# Fitting an antibody Fv to a DUF2190 domain-containing protein

A histidine sits on a loop beside several strands rich in hydrophobic side chains, and it makes a useful landmark on this target, a DUF2190 domain-containing protein from Hyphomicrobiales. All the structures and outcomes here are computed rather than measured.

Target sequence: MDRLLIKTATAGGSIAHRRFVKFSADGTIVQASAATDLIVGVSDCPNGAVTGERADYILLGIAEIDIGGTVARGAFVTSDANGKAVAAAPASGANAVTAGQMRVSAVGGDIAEIFVHTGMMQGA

Starting Fv: VH: EVQLVESGGGLVQPGGSLRLSCAASGFTFSIYFMSWVRQAPGKGPEWVANIDPDGDYKHYVDSVKGRFTISRDNAKNSLYLQMNSLRAEDTAVYYCARLLLFGLYFDYWGQGTLVTVSS VL: DIQMTQSPSSLSASVGDRVTVTCRASEFIYKNLNWYQQKPGKAPKVLIYAASYLQSGVPSRFSGSGSGTDFTLTISSLQPEDFATYYCQQYDDLPITFGQGTKLEIK

Computed backbone of the complex, before any changes:
Amino acid sequence: MDRLLIKTATAGGSIAHRRFVKFSADGTIVQASAATDLIVGVSDCPNGAVTGERADYILLGIAEIDIGGTVARGAFVTSDANGKAVAAAPASGANAVTAGQMRVSAVGGDIAEIFVHTGMMQGA
Amino acid sequence: EVQLVESGGGLVQPGGSLRLSCAASGFTFSIYFMSWVRQAPGKGPEWVANIDPDGDYKHYVDSVKGRFTISRDNAKNSLYLQMNSLRAEDTAVYYCARLLLFGLYFDYWGQGTLVTVSS
Amino acid sequence: DIQMTQSPSSLSASVGDRVTVTCRASEFIYKNLNWYQQKPGKAPKVLIYAASYLQSGVPSRFSGSGSGTDFTLTISSLQPEDFATYYCQQYDDLPITFGQGTKLEIK
């Protein structure tokens, strides 16, 4: 599966390439900065984006993502403080935001493929 | 309570047309992907079409491309399927379904509306 | 298109039995597989997502396993209300496709 759905929004701040993004206002996205952020996709901005520029993001399909910590193949992931992928690990009965699933195992500092399909998951 | 209620099914001759409607309630319709899924008698479900929240992206199974059109009216909380050039193999129960991007599964389905294409 | 093949087509079992049904994908789909239950006259209801995660409100006797091409749904102790047809569904690629189903009959 390739990039299935890409949308464009206005950048509300600095957004690096291959980072999770969230809405900050209607039609405006910013880089995600926490596991609790409502992630809408992964930036596809090869040169980054700054406030007021148009920024593309992948909200469904395969994207490259910067990895923030060790993740296993098939693991659900969410954002760290820098918009990088880390494992989603909700406590039992708690909900966690998820951006999708890793297609490969990876460690912090890697660039790896994610299948983007955002939502919420409940801890076991 | 999430509810999806389909209507517009019936008996139609091959080559005919039908328009299916789905009335949604109990959730914020305008932020969800919506789908039509059909099920022929005695067979598994078949995904037919998806539409994104804004109506910008529409995707169809190959067998219906050029004949079926999915649409939505977010002001009326309604999903539609225009079916033209109907064939016998289109005979099925047609479900309106909410598609979660998370896991790409259909978490709520309507009761279905029967479409029979027969001479 | 990714074809999903379920086995068996049907089976009969007694209350309390451990039941397994399988689903095979024609291509490598990682863990991108969901399981549904459908009772007669009703729409399907999701049980398991992403191969092994239990949907909220689904009894813990249901579990899923597998990755790649081979997947299993298990009911650890069959109950009378588990009479239904079970479908797998892949989401690794479009179009989304379902298996043909496994009909479970309670003796």

HC and LC mark the binder's heavy and light chains, each numbered sequentially rather than by an antibody scheme. The model cannot place the starting Fv on the target with confidence.

## CDR-L3 and the histidine loop

Per the model, LC Y91F probably enhances recognition of the target. The Fv now settles into a defined pose, with LC Phe91 against target Phe115 and the landmark, target His117. The change removes only a hydroxyl, so a reasonable inference is that this spot suits a ring without a polar tip, which is costly to bury without a partner. This becomes the best design so far.

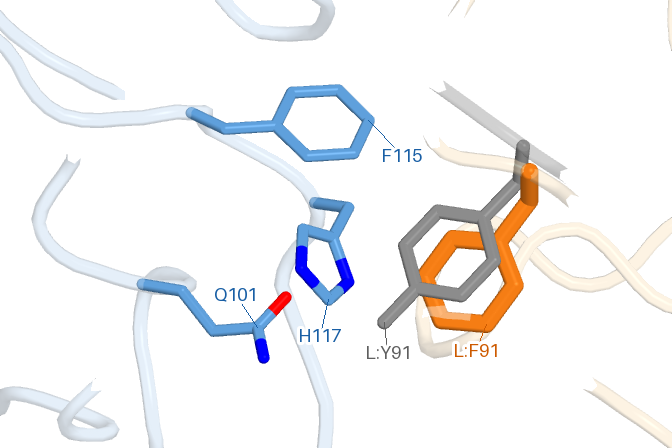
LC Y91F, with the old side chain in gray, the new one in orange, and target Gln101, Phe115 and His117 in blue. These views use one predicted model apiece and draw its polar contacts as dashes; the text follows the consensus of the predictions, so the two can differ.

## CDR-H2 and the light-chain loops

Carrying HC D54Y + HC Y57Q + LC Y53R + LC L94N, the binder is predicted to interact far more weakly than the best design so far. Beforehand, HC Asp54 forms a salt bridge with target Lys7, and HC Tyr57 covers target Leu4 and Leu5. LC Tyr53 lies against target Phe76 and Gln122, and LC Leu94 against target Leu4. Afterward, no reliable pose emerges. Losing a charge pair while making packing residues more polar could explain that, though no single change can be blamed.

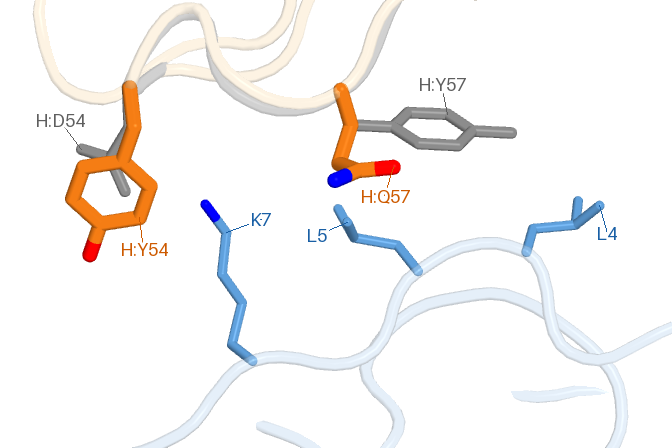
HC D54Y + HC Y57Q, overlaid on the earlier pose near target Leu4, Leu5 and Lys7.

What HC P53L + LC Y30D + LC K31I + LC P95D does to predicted binding is reduce it sharply, leaving the placement uncertain. In the best design so far, LC Tyr30 of CDR-L1 rests on target Arg73, Gly74 and Arg103 and hydrogen-bonds to the backbone of that last residue. LC Lys31 only grazes target Gln101, and neither proline makes lasting contact. The cost may come from the missing ring, from loops reshaped without their prolines, or from both.

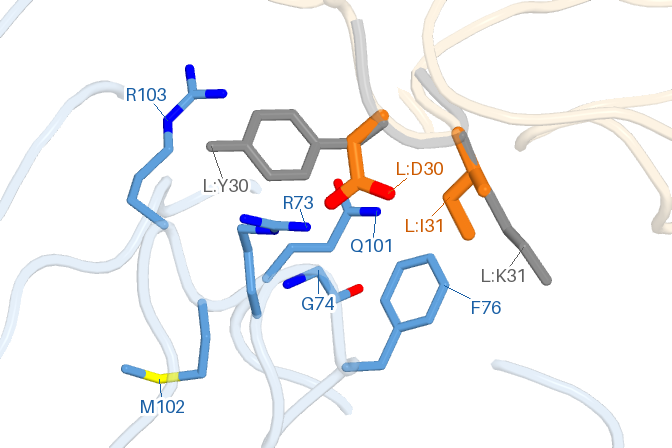
LC Y30D + LC K31I, overlaid on the earlier pose near target Arg73, Gly74, Gln101 and Arg103.

## The tip of CDR-H3

On this prediction, HC F102I would make binding stronger. HC Phe102 spreads over target Phe76, Thr98 and the stretch from His117 to Met121. Isoleucine keeps target Phe76, Thr98, Gly119 and Met121, along with a backbone-to-backbone hydrogen bond to target Thr118.

The surroundings shift too. HC Leu101 reaches target His117 and LC Ala50 meets target Phe76, while LC Tyr30 leaves target Gly74. The hydrogen bonds from LC Asn32 to target Gln101 and from the LC Asp92 backbone to target Arg103 also go. The smaller side chain may let the Fv seat better overall, and the change is kept.

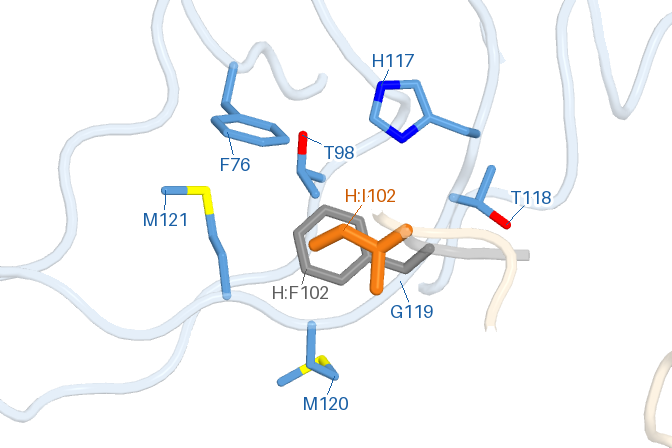
HC F102I among target Phe76, Thr98 and His117 through Met121.

The model suggests that HC Y57T + HC I102L + HC Y105R + LC I96W improves recognition further. HC Leu102 keeps the isoleucine's contacts and adds target Met120, while HC Thr57 touches target Leu5 just as the tyrosine does. HC 105 and LC 96 have no consistent contact before or after. Elsewhere, LC Asn32 gains target Phe115 and HC Leu101 loses target His117. Leucine's shape may fit the patch better, but its contribution is not isolated. All four changes carry forward into the best design so far.

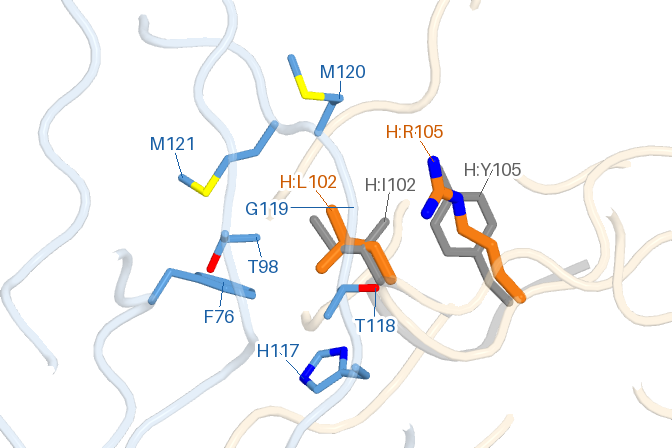
HC I102L + HC Y105R, shown with target Phe76, Thr98 and His117 through Met121.

With HC D54K + HC L102E + HC G103Q + LC Y53L, the modelled interaction is much weaker than that of the best design so far, and no dependable pose remains. HC 54 turns positive where it pairs with target Lys7, and HC 102 brings a charge to a largely nonpolar patch. HC Gly103, whose backbone hydrogen-bonds to target His117, acquires a side chain, and LC 53 loses the ring that covers target Phe76 and Met121. Any of these could hurt, and the set is dropped.

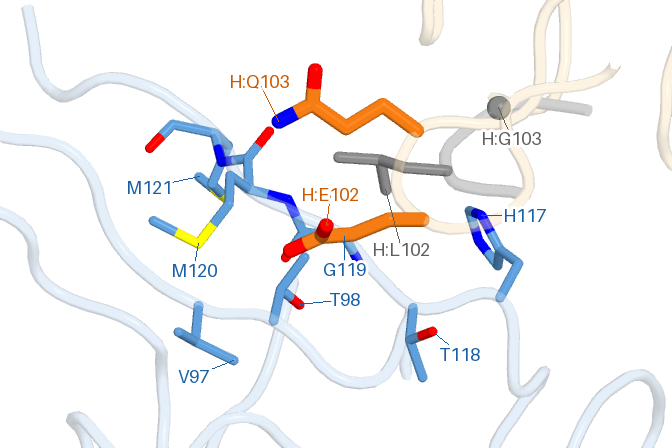
HC L102E + HC G103Q, overlaid on the earlier pose near target Val97, Thr98 and His117 through Met121.

## The light chain around target Arg103 and Phe115

The expected effect of LC Y30R is a large drop in binding. LC Tyr30 lies against target Arg73 and Arg103, whereas the arginine variant cannot be placed reliably. An aromatic ring can stack comfortably on arginine side chains, but another positive charge is probably repelled by them.

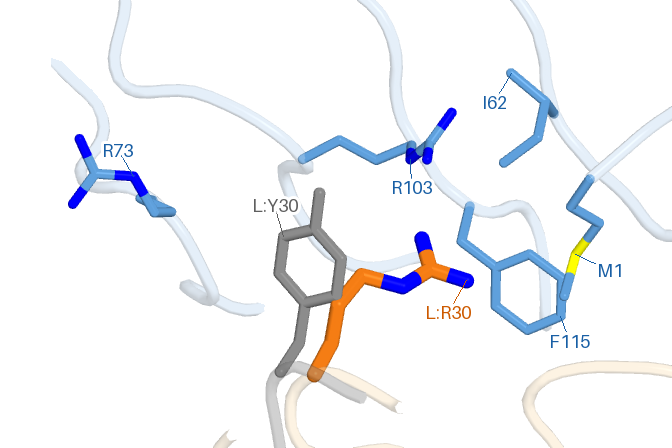
LC Y30R, shown with target Arg73, Arg103 and Phe115.

By the same calculation, LC D92Y would make binding far weaker. LC Asp92 forms a salt bridge with target Arg103. Tyrosine still hydrogen-bonds to that arginine but offers no opposite charge, which suggests that a neutral partner is a poor substitute here. The added bulk may also contribute.

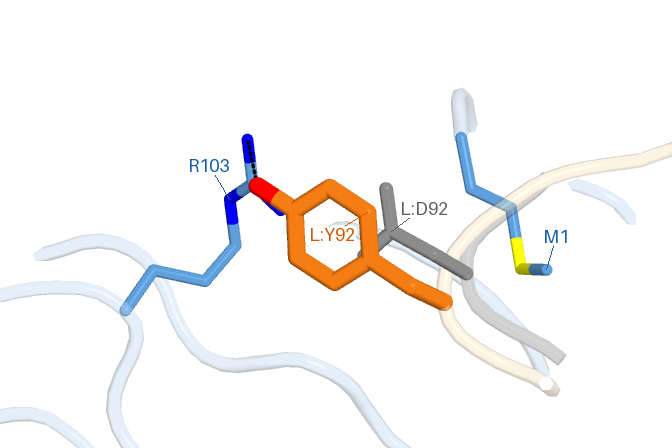
LC D92Y beside target Met1 and Arg103.

Per the model, LC F91D probably impairs recognition severely. The ring that sits against target Phe115 and His117 gives way to a short carboxylate, and the pose becomes uncertain. Aspartate presumably leaves that space unfilled and is also expensive to pull out of water.

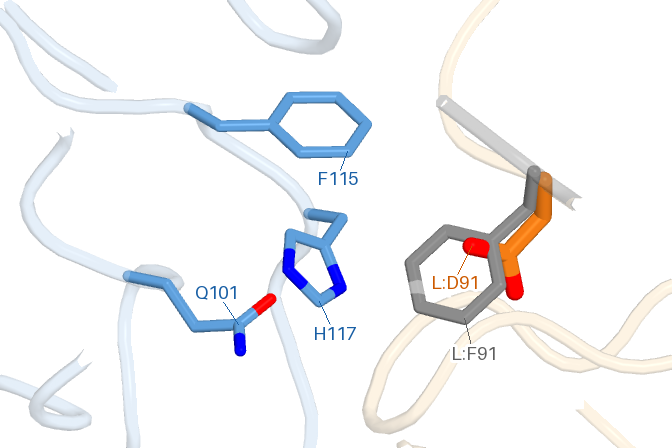
LC F91D, overlaid on the earlier pose near target Gln101, Phe115 and His117.

## Side chains and backbone in CDR-H3

Carrying HC L101A, the binder forms a weaker predicted interaction than the best design so far. HC Leu101 rests on target Leu60, while alanine merely brushes target His117 and Thr118. HC Phe33 shifts from target Leu59 to Leu60, and HC Asp52 picks up target Leu5. That rearrangement apparently does not make up for the lost hydrophobic contact.

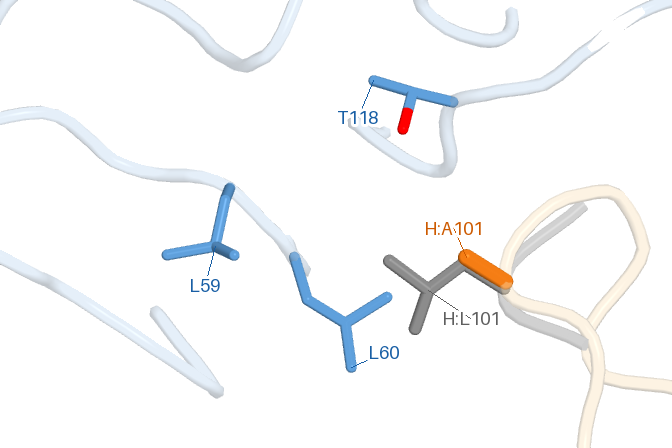
HC L101A near target Leu59, Leu60 and Thr118.

What HC L102P does to computed binding is cut it heavily. Proline still meets target Phe76, Thr98 and Gly119 and adds His117, but it loses target Met120, Met121 and the backbone hydrogen bond to Thr118. HC Leu101 also moves from target Leu60 to His117, and HC Phe33 from target Leu59 to Leu60. Proline has no amide hydrogen and restricts the backbone, so it likely spoils both the main-chain pairing and the loop's fit.

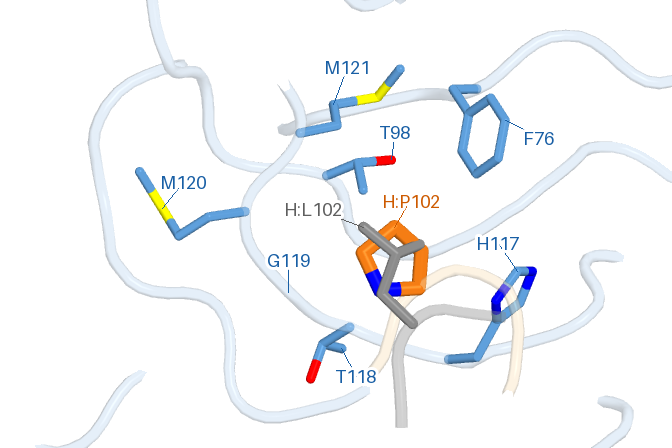
HC L102P among target Phe76, Thr98 and His117 through Met121.

On this prediction, HC L102R would also make binding much weaker. Leucine nestles among target Phe76, Thr98, Gly119, Met120 and Met121, but with arginine the model finds no convincing pose. A long, charged side chain seems ill suited to a patch that accommodates phenylalanine, isoleucine and leucine.

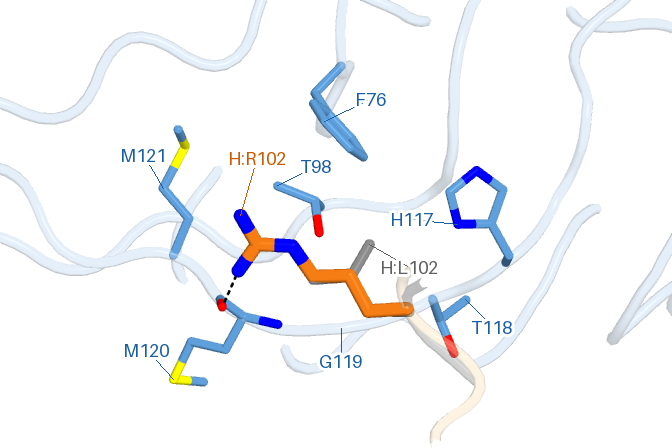
HC L102R, shown with target Phe76, Thr98 and His117 through Met121.

## CDR-L3 against target Phe115 and His117

The model indicates that LC F91T greatly impairs recognition. The packing against target Phe115 and His117 is replaced by an unresolved pose. Threonine is neutral, so charge cannot be the only hazard at this position. It is probably too short and too polar to stand in for the ring.

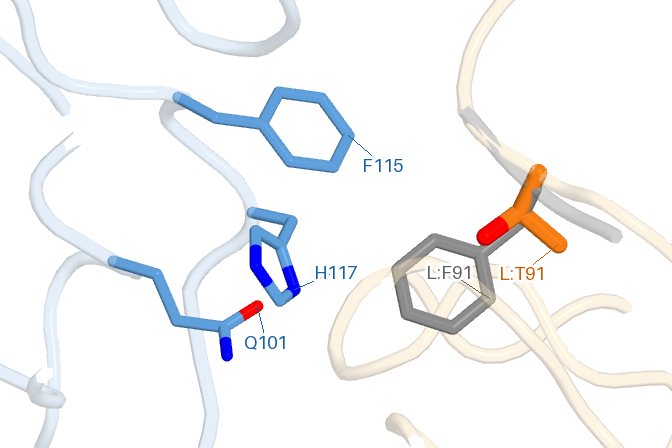
LC F91T near target Gln101, Phe115 and His117.

With LC F91H, the predicted interaction is again far weaker than that of the best design so far. Histidine keeps an aromatic ring where phenylalanine meets target Phe115 and His117, yet the Fv cannot be positioned with confidence. Taken with tyrosine, aspartate and threonine, this suggests that aromaticity alone is not enough and that the side chain needs to be nonpolar.

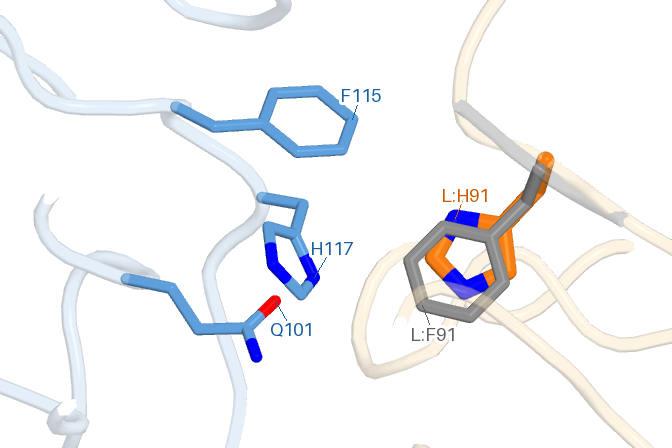
LC F91H, overlaid on the earlier pose near target Gln101, Phe115 and His117.

## The whole interface

The best design overall carries HC Y57T + HC F102L + HC Y105R + LC Y91F + LC I96W. It has a confidently modelled interface and is predicted to bind far better than the starting Fv.

Final Fv: VH: EVQLVESGGGLVQPGGSLRLSCAASGFTFSIYFMSWVRQAPGKGPEWVANIDPDGDTKHYVDSVKGRFTISRDNAKNSLYLQMNSLRAEDTAVYYCARLLLLGLRFDYWGQGTLVTVSS VL: DIQMTQSPSSLSASVGDRVTVTCRASEFIYKNLNWYQQKPGKAPKVLIYAASYLQSGVPSRFSGSGSGTDFTLTISSLQPEDFATYYCQQFDDLPWTFGQGTKLEIK

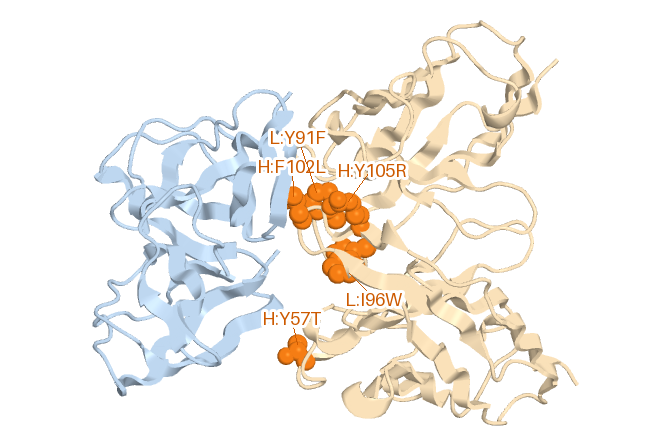
The final complex, with the target in pale blue, the binder in pale orange, and side chains that differ from the start as orange spheres.

The predictions favor a hydrophobic center. That means phenylalanine at LC 91 against target Phe115 and His117, and leucine or isoleucine at HC 102 against target Phe76, Thr98 and Met121. HC Leu101 and HC Leu104 cover target Leu60, while the backbones of HC Leu102 and HC Gly103 hydrogen-bond to target Thr118 and His117, respectively.

Around that center, they favor partners for the target's positive charges: tyrosine at LC 30 against target Arg73 and Arg103, and aspartate at LC 92 for target Arg103. HC Asp52, Asp54 and Asp56 all pair with target Lys7, although none is tested alone.

They argue against polar or charged side chains at LC 91, arginine or proline at HC 102, and trimming HC 101 to alanine. Near the target's arginines, they disfavor adding a positive charge or giving up the salt bridge.